The target was a LytR/AlgR family response regulator transcription factor from Enterococcus cecorum, possibly a single domain of it.

Target sequence: MDEFVYFKVDDRYIEVHLVNKKDNFLILSRIKDLEQKFVELPFIRCHKSYIISLIQSEKITVTSASLSNQETIPVGRRFYPKL

Starting nanobody, numbered sequentially along the chain: QVQLVESGGGLVQAGGSLRLSCAVSGRDIRILFGGWFRQAPGKEREFVATIRVSSGSTLYADSVKGRFTISRDTAKNMVFLQMNSLKIEDTALYYCAVLVFQYNYDEGEYEYRNYWGQGTQVTVSS

Computed backbone of the complex, before any changes:
């Protein structure tokens, strides 16, 4: 649960980004299907191409999310008020 | 500034119960998620339970399911963890965490932000 940092669309695949970056991997999935699986979990779709961990988020603004691993993820305007 | 104060930890015999409380203070905040996490000596911090404040929907780690109950009091900005049938392996420092929606006066914008408490120790003895 707390090992996941974010998920990013890569063509037909989803990049799975972990706290330990060397363990990152790909899955064959659509981001909307993954979002539905996470509906009650501490993850949020913040962009058409990204789902982020709320556990690993430090701050989420209208334009970006700052994560605990020092990465910054874009936030889409359509996705910001969903929380 | 948002502050979290955990309480309710202590020493308890196996099979016993404790109730943890997390009081969240701050001006013009709305709590979206509350959660409890724990860290035993020499181990990574692990997820225990989370609650979506708006719906009351909960999620538990398999190791505590059926024994622990997370709850909230939205009016008082509090999150709770009822811990029953405690086991020695439940011994850990328990952290409250909340995702809040707030106005950041320094940046001049609204934001979602995670805050973590300092933790409350739970020690289970045989």
């Amino acid at each position: 649960m707390d090992e996941f940092v974010y998920f990013k669309v890569d063509d037909r695949y989803i990049e799975v980004h972990l706290v330990n970056k060397k363990d990152n991997f790909l899955i064959l999935s659509r981001i909307k299907d993954l979002e539905q699986k996470f509906v009650e979990l501490p993850f949020i779709r913040c962009h058409k191409s990204y789902i982020i961990s709320l556990i690993q988020s430090e701050k989420i603004t209208v334009t970006s999310a700052s994560l605990s691993n020092q990465e910054t993820i874009p936030v889409g305007r359509r996705f910001y008020p969903k929380l | 500034q948002v502050q979290l104060v955990e309480s309710g930890g202590g020493l308890v015999q196996a099979g016993g119960s404790l109730r943890l409380s997390c009081a969240v203070s701050g001006r013009d905040i709305r709590i979206l998620f509350g959660g409890w996490f724990r860290q035993a000596p020499g181990k990574e911090r692990e997820f225990v339970a989370t609650i979506r404040v708006s719906s009351g929907s909960t999620l538990y780690a398999d190791s505590v399911k059926g024994r622990f109950t997370i709850s909230r009091d939205t009016a008082k900005n509090m999150v709770f963890l009822q811990m029953n049938s405690l086991k020695i392996e439940d011994t850990a420092l328990y952290y409250c965490a909340v995702l809040v929606f707030q106005y950041n006066y320094d940046e001049g914008e609204y934001e979602y932000r995670n805050y973590w408490g300092q933790g409350t120790q739970v020690t289970v003895s045989s």

Nothing was measured at the bench, and all structures and effects on binding are computed predictions.

Binding was modelled for T50L/L59P/Y112W, which weakened it. In the parent, CDR2 residue T50 grazed target P42, and L59 rested against target M1 and L41. Y112 in CDR3 made a backbone hydrogen bond with target I60, lay against target I60, Y80 and L83, and hydrogen-bonded to the Y80 backbone. The variant could not be placed reliably on the target, and no single replacement could be blamed.

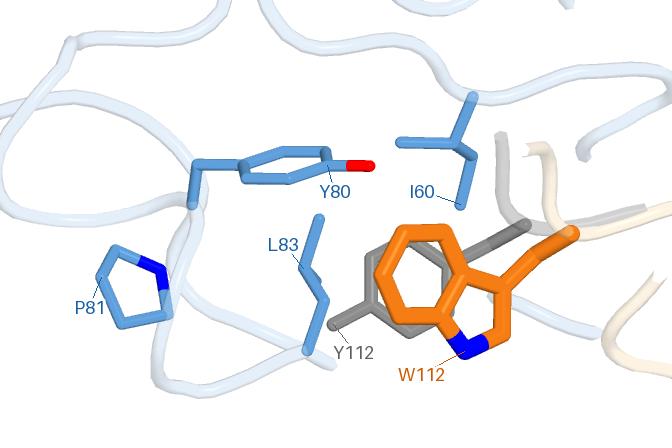
Y112W near target I60, Y80, P81 and L83, with the old side chain gray, the new one orange and target residues blue. In every panel, a dashed line is a polar contact in that particular model; the text follows the consensus of the predictions, so the two can differ.

N114L — predicted call: far worse. N114 in CDR3 had hydrogen-bonded to the backbone of target L54 and S57, while its own backbone paired with target E58. The variant had no dependable binding geometry. A leucine side chain cannot form hydrogen bonds, which may have mattered in this parent.

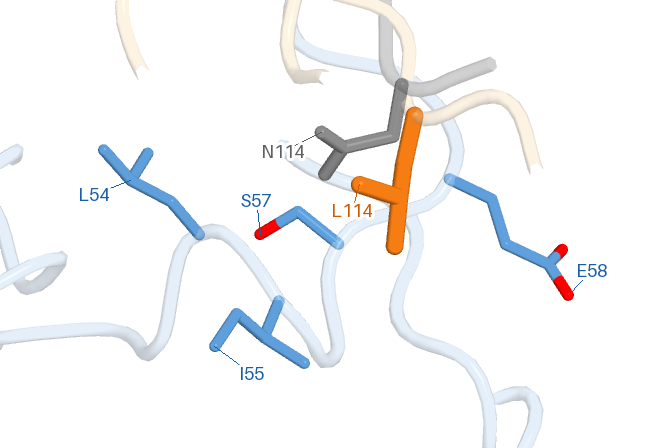
N114L beside target L54, I55, S57 and E58.

For the R52G/S57L/Y112H variant, the predicted strength of binding fell sharply. In CDR2, R52 had lain at the fringe of target V39 and E40, and binder S57 had rested against E40. These replacements removed a positive charge and a hydroxyl near an acidic residue, while also shrinking the ring at binder position 112. The modelled complex was too uncertain to separate their effects.

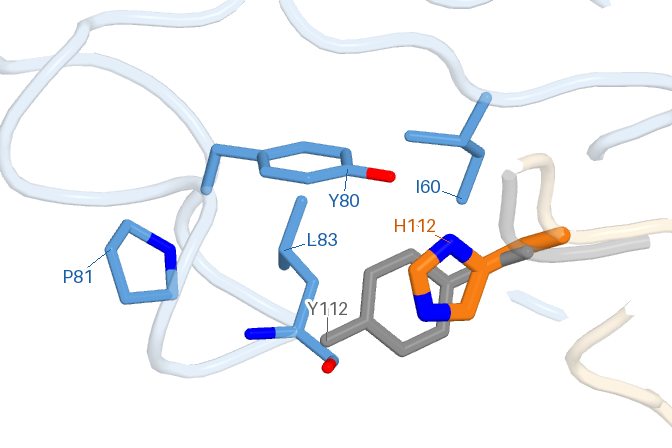
Y112H with target I60, Y80, P81 and L83.

Modelling F101I showed a large loss of binding. F101 in CDR3 had leaned on target Y80, and the variant found no convincing placement. Isoleucine is also hydrophobic, so the loss suggested that the reach or flat face of the ring mattered.

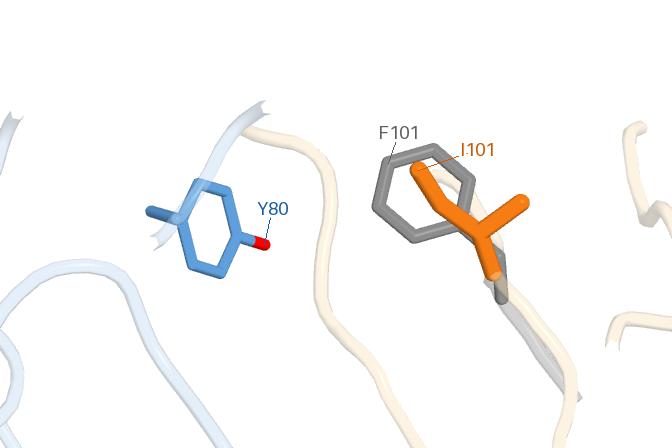
F101I next to target Y80.

R113K — computed call: worse. R113 in CDR3 had only brushed target E58 and K59. Lysine kept the positive charge, yet the variant's position on the target became uncertain. Such faint contacts did not explain the loss.

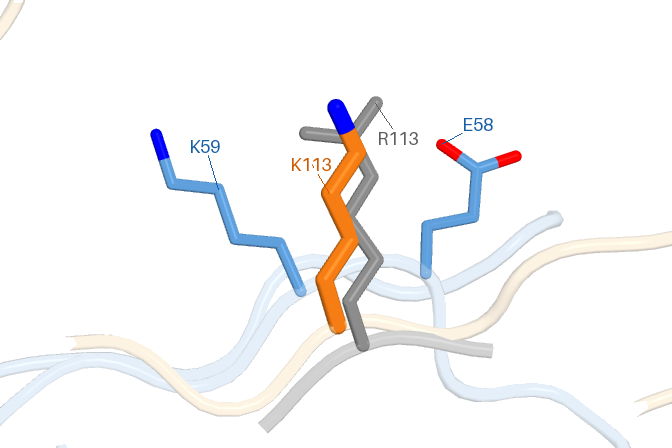
R113K near target E58 and K59.

With R52N, the expected strength of binding dropped steeply, and no trustworthy complex emerged. Although R52 had made only marginal contact with target V39 and E40, asparagine is shorter and neutral. A long, positive side chain may therefore have been useful near the E40 carboxylate.

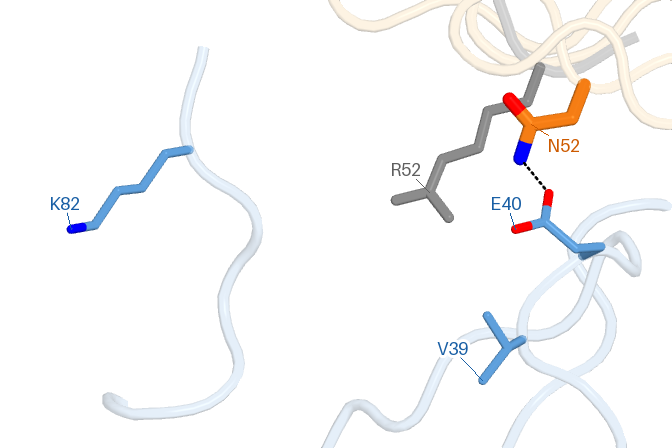
R52N with target V39, E40 and K82.

Binding was computed for L32N/L59F/L99F, which improved it. In CDR1, L32 had touched target L83, whereas N32 had no lasting contact. Binder F59 kept the contacts with target M1 and L41, and F99 in CDR3 reached target I60 as well as L54. Elsewhere, binder R113 settled against target K59 and binder N114 bonded to the target I55 backbone, while binder F101 and E109 left target Y80 and T61, respectively. The larger rings plausibly covered the hydrophobic surface better, although this variant isolated none of the replacements. It became the parent.

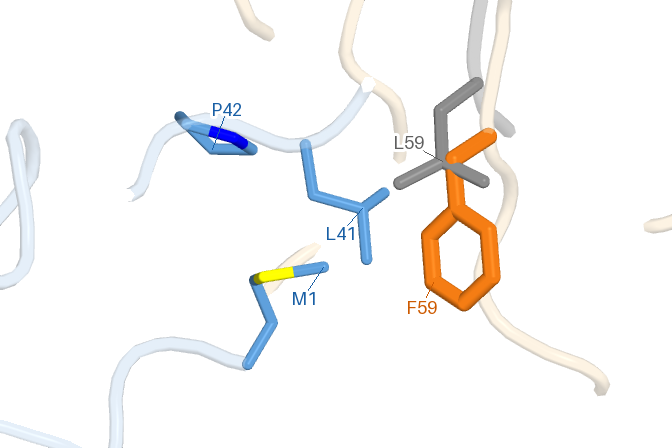
L59F against target M1, L41 and P42.

Y112G — predicted call: better. The tyrosine had lain against target I60, Y80 and L83 and, in this parent, hydrogen-bonded to the L83 backbone. Glycine kept only the backbone pairing with I60. Binder R30 now bonded to the target L83 backbone, and binder F99 gained target S57. Binder R52 lost its hydrogen bond to target V39 and its salt bridge to target E40, and binder S55 lost its hydrogen bond to E40. The lost contacts could not account for a gain, but removing the ring may have let CDR3 sit more comfortably along the target strand. Y112G was carried forward.

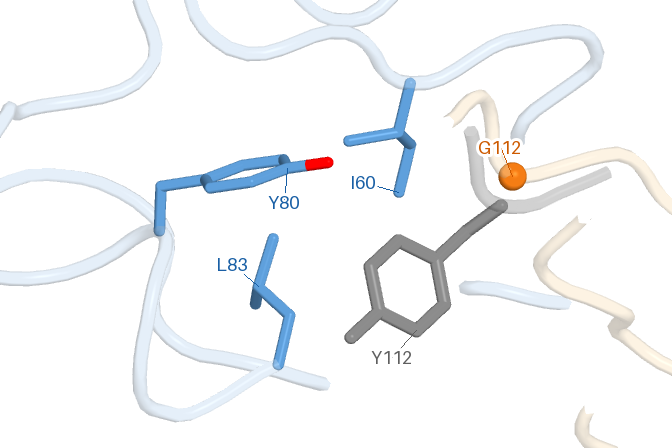
Y112G beside target I60, Y80 and L83.

For F33I/F99Y/G112F, the modelled strength of binding shrank greatly. F33 in CDR1 had spanned target L41, P42 and L54, but isoleucine reached only L54. Binder Y99 kept the contacts with target L54, S57 and I60, and F112 restored ring contacts with target I60, Y80 and L83. New hydrogen bonds from CDR2 to target E40 and L41 did not compensate. Lost coverage at position 33, an added hydroxyl at 99 or renewed bulk at 112 could each have contributed.

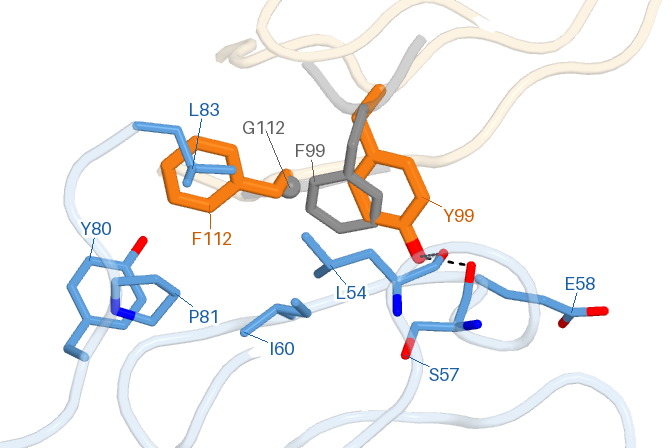
F99Y and G112F among target L54, S57, E58, I60, Y80, P81 and L83.

Binding was predicted for N32Y/F59N/F99W, which hurt it badly. Binder Y32 made firmer contact with target L54 than asparagine had. However, N59 lost target M1 while keeping L41, and W99 lost target S57 and I60 while keeping L54. The bond from binder R30 to target L83 also disappeared. A small polar residue at 59 and an oversized ring at 99 were both plausible, unseparated causes.

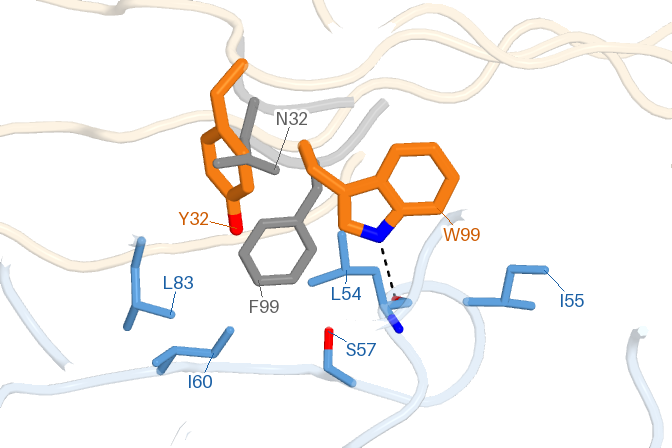
F99W and N32Y with target L54, I55, S57, I60 and L83.

N32T — modelled call: about the same. Binder N32 had only skimmed target L54 and L83, and threonine made no persistent contact. Binder R52 gained a hydrogen bond to the target V39 backbone, and binder S57 slipped off target E40. Either small polar residue seemed acceptable at this edge of the interface, and the parent was retained.

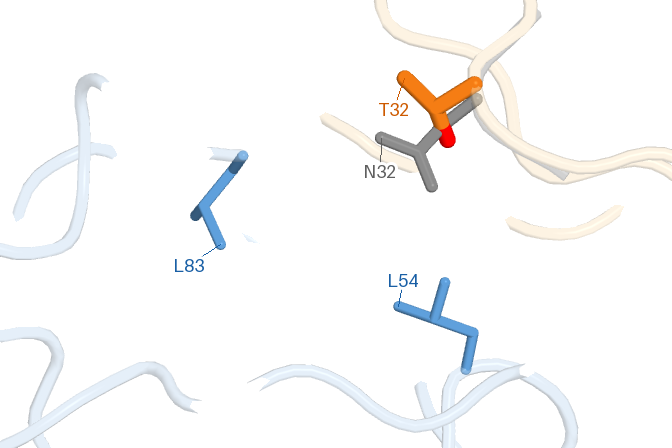
N32T near target L54 and L83.

For the F33A variant, the computed strength of binding declined. Where the ring had covered target L41, P42 and L54, alanine scarcely reached L54. As a single replacement, this supported a role for F33 in bridging the hydrophobic residues of a target loop and helix.

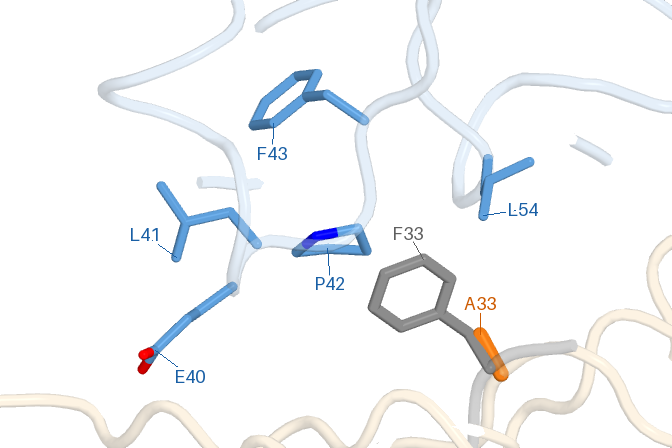
F33A facing target E40, L41, P42, F43 and L54.

Binding was modelled for E111V/R113H/N114L, which neither helped nor hurt it appreciably. In CDR3, V111 still touched target K59 but lost the salt bridge made by glutamate, while H113 kept its K59 contact without arginine's like charge. L114 traded a hydrogen bond to the target I55 backbone for nonpolar contact with I55, and binder F101 gained target I60. Losses and gains may have cancelled. N114L had been very costly alone in the starting design, so its effect apparently depended on the surrounding residues. The parent stayed unchanged.

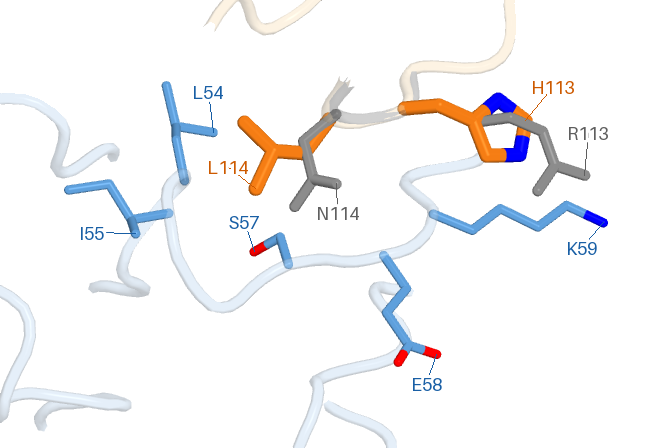
N114L and R113H along target L54, I55, S57, E58 and K59.

T50R/F99Y/F101W — predicted call: much worse. In the parent, binder T50 lay against target P42, F99 against target L54, S57 and I60, and F101 against target L83. All three replacements added bulk at largely nonpolar contacts, and arginine also added charge. Crowding was a reasonable guess, but the variant was placed too uncertainly to confirm it.

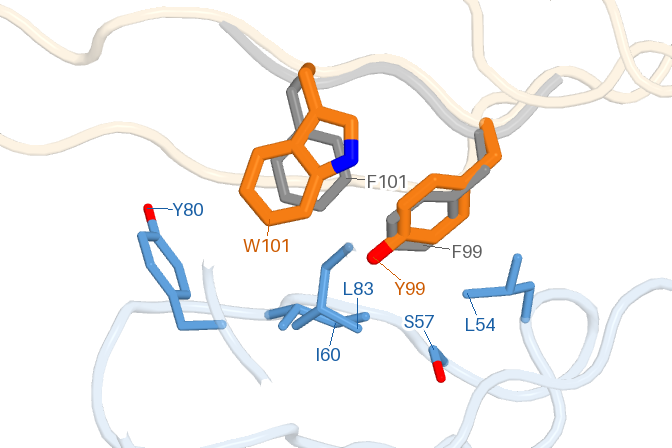
F99Y and F101W with target L54, S57, I60, Y80 and L83.

For the E111W variant, the expected strength of binding held roughly steady. Tryptophan gave up the salt bridge to target K59 but lay against both K59 and T61, and binder E109 gained target V62. Either the broader contact offset the lost charge pair, or that pair had contributed little. The replacement was not kept.

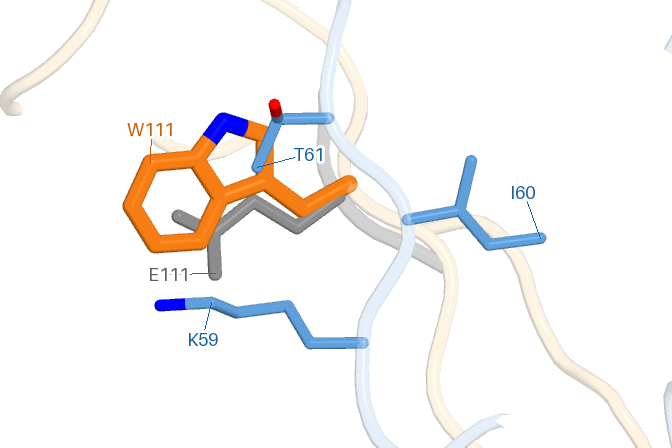
E111W beside target K59, I60 and T61.

Binding was computed for F59L, which reduced it. Returning to the starting leucine kept the contact with target L41 but lost target M1. This isolated a benefit of binder F59 in the current parent, probably because its ring could cover both hydrophobic side chains.

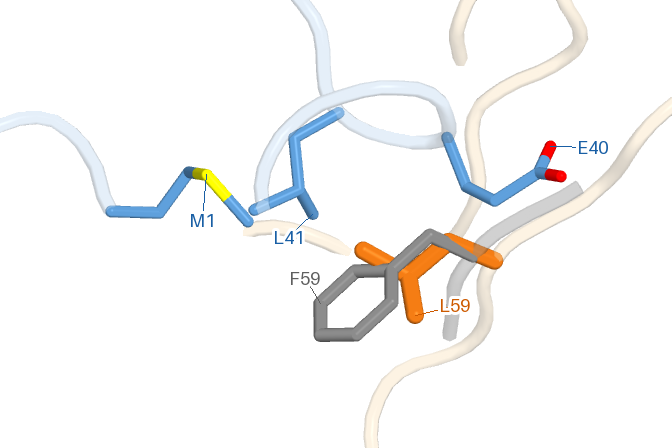
F59L next to target M1, E40 and L41.

F33I/F59L/N114S — computed call: far worse. The variant removed the rings that had covered target M1, L41, P42 and L54, and shortened the side chain bonded to the target I55 backbone. It gave no reliable arrangement. The loss agreed with the single replacements at binder positions 33 and 59, while the share of N114S remained unknown.

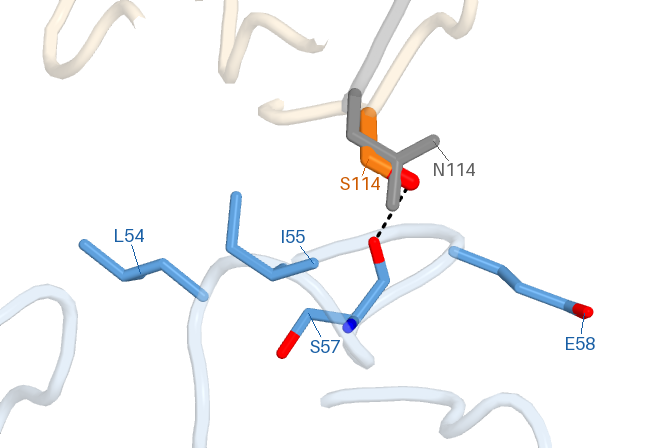
N114S near target L54, I55, S57 and E58.

With R52K, the predicted strength of binding grew. Arginine had hovered at the edge of target V39, L41, F43 and I44, whereas lysine hydrogen-bonded to the V39 backbone and lay along target E40. Binder F33 also gained E40, and binder E109 gained target V62. Unlike asparagine, lysine preserved the charge and most of the length, and its smaller tip may have fitted this loop better. The hydrogen bond alone was unlikely to explain the gain, since arginine had formed it in the N32T variant without overall benefit. R52K joined the parent.

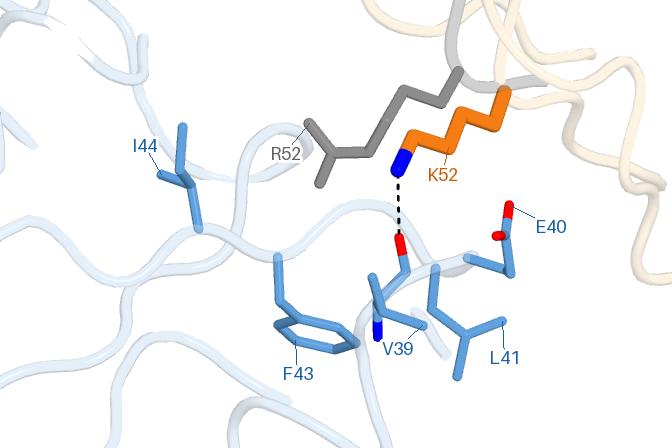
R52K against target V39, E40, L41, F43 and I44.

Binding was modelled for T50V, which left it essentially unchanged. Binder T50 and V50 both rested on target P42. The two side chains have nearly the same shape, so the hydroxyl appeared dispensable. The parent kept threonine.

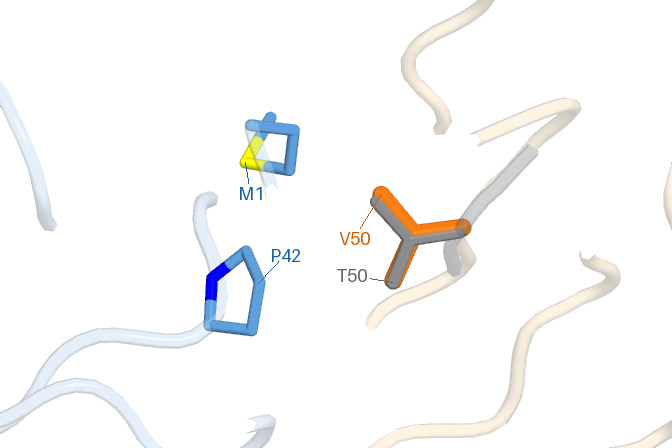
T50V with target M1 and P42.

The best design overall carried L32N/R52K/L59F/L99F/Y112G. It was predicted to bind far better than the starting nanobody, with moderate confidence in the modelled interface.

Final sequence: QVQLVESGGGLVQAGGSLRLSCAVSGRDIRINFGGWFRQAPGKEREFVATIKVSSGSTFYADSVKGRFTISRDTAKNMVFLQMNSLKIEDTALYYCAVFVFQYNYDEGEYEGRNYWGQGTQVTVSS

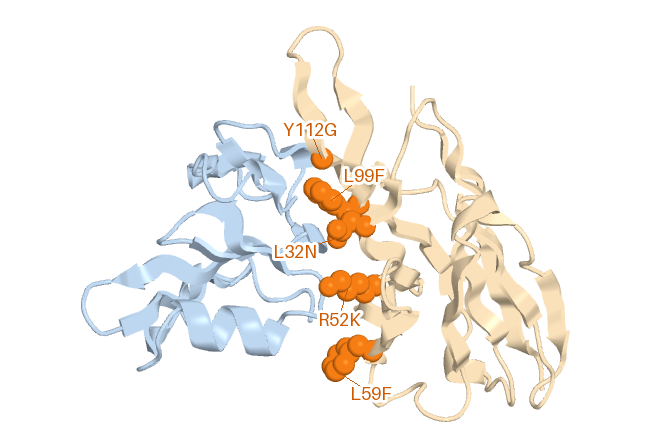
The final complex, with the target pale blue, the binder pale orange and side chains that differ from the start as orange spheres.

The predictions favored phenylalanines over the target's hydrophobic surface: binder F33 across target L41, P42 and L54, F59 over target M1 and L41, and F99 between target L54 and I60. Binder F101, which ended against target L83, also appeared worth keeping. Framework residues F37 and F47 extended this surface to target I55 and M1. Smaller side chains at binder 33, 59 and 101 fared poorly, as did tyrosine or tryptophan at 99, although those were tested only in combinations.

The models also favored polar contacts with the target backbone: lysine at binder 52 for V39 beside the acidic E40, R30 for L83, N114 for I55, and glycine at 112, which paired with I60 through its backbone alone. Binder position 50 accepted threonine or valine, 32 accepted either small polar residue tried, and 111 did not need its salt bridge. The changes to avoid were shrinking the central rings, putting a short neutral residue at 52, restoring bulk at 112, and replacing R113 or N114 in isolation.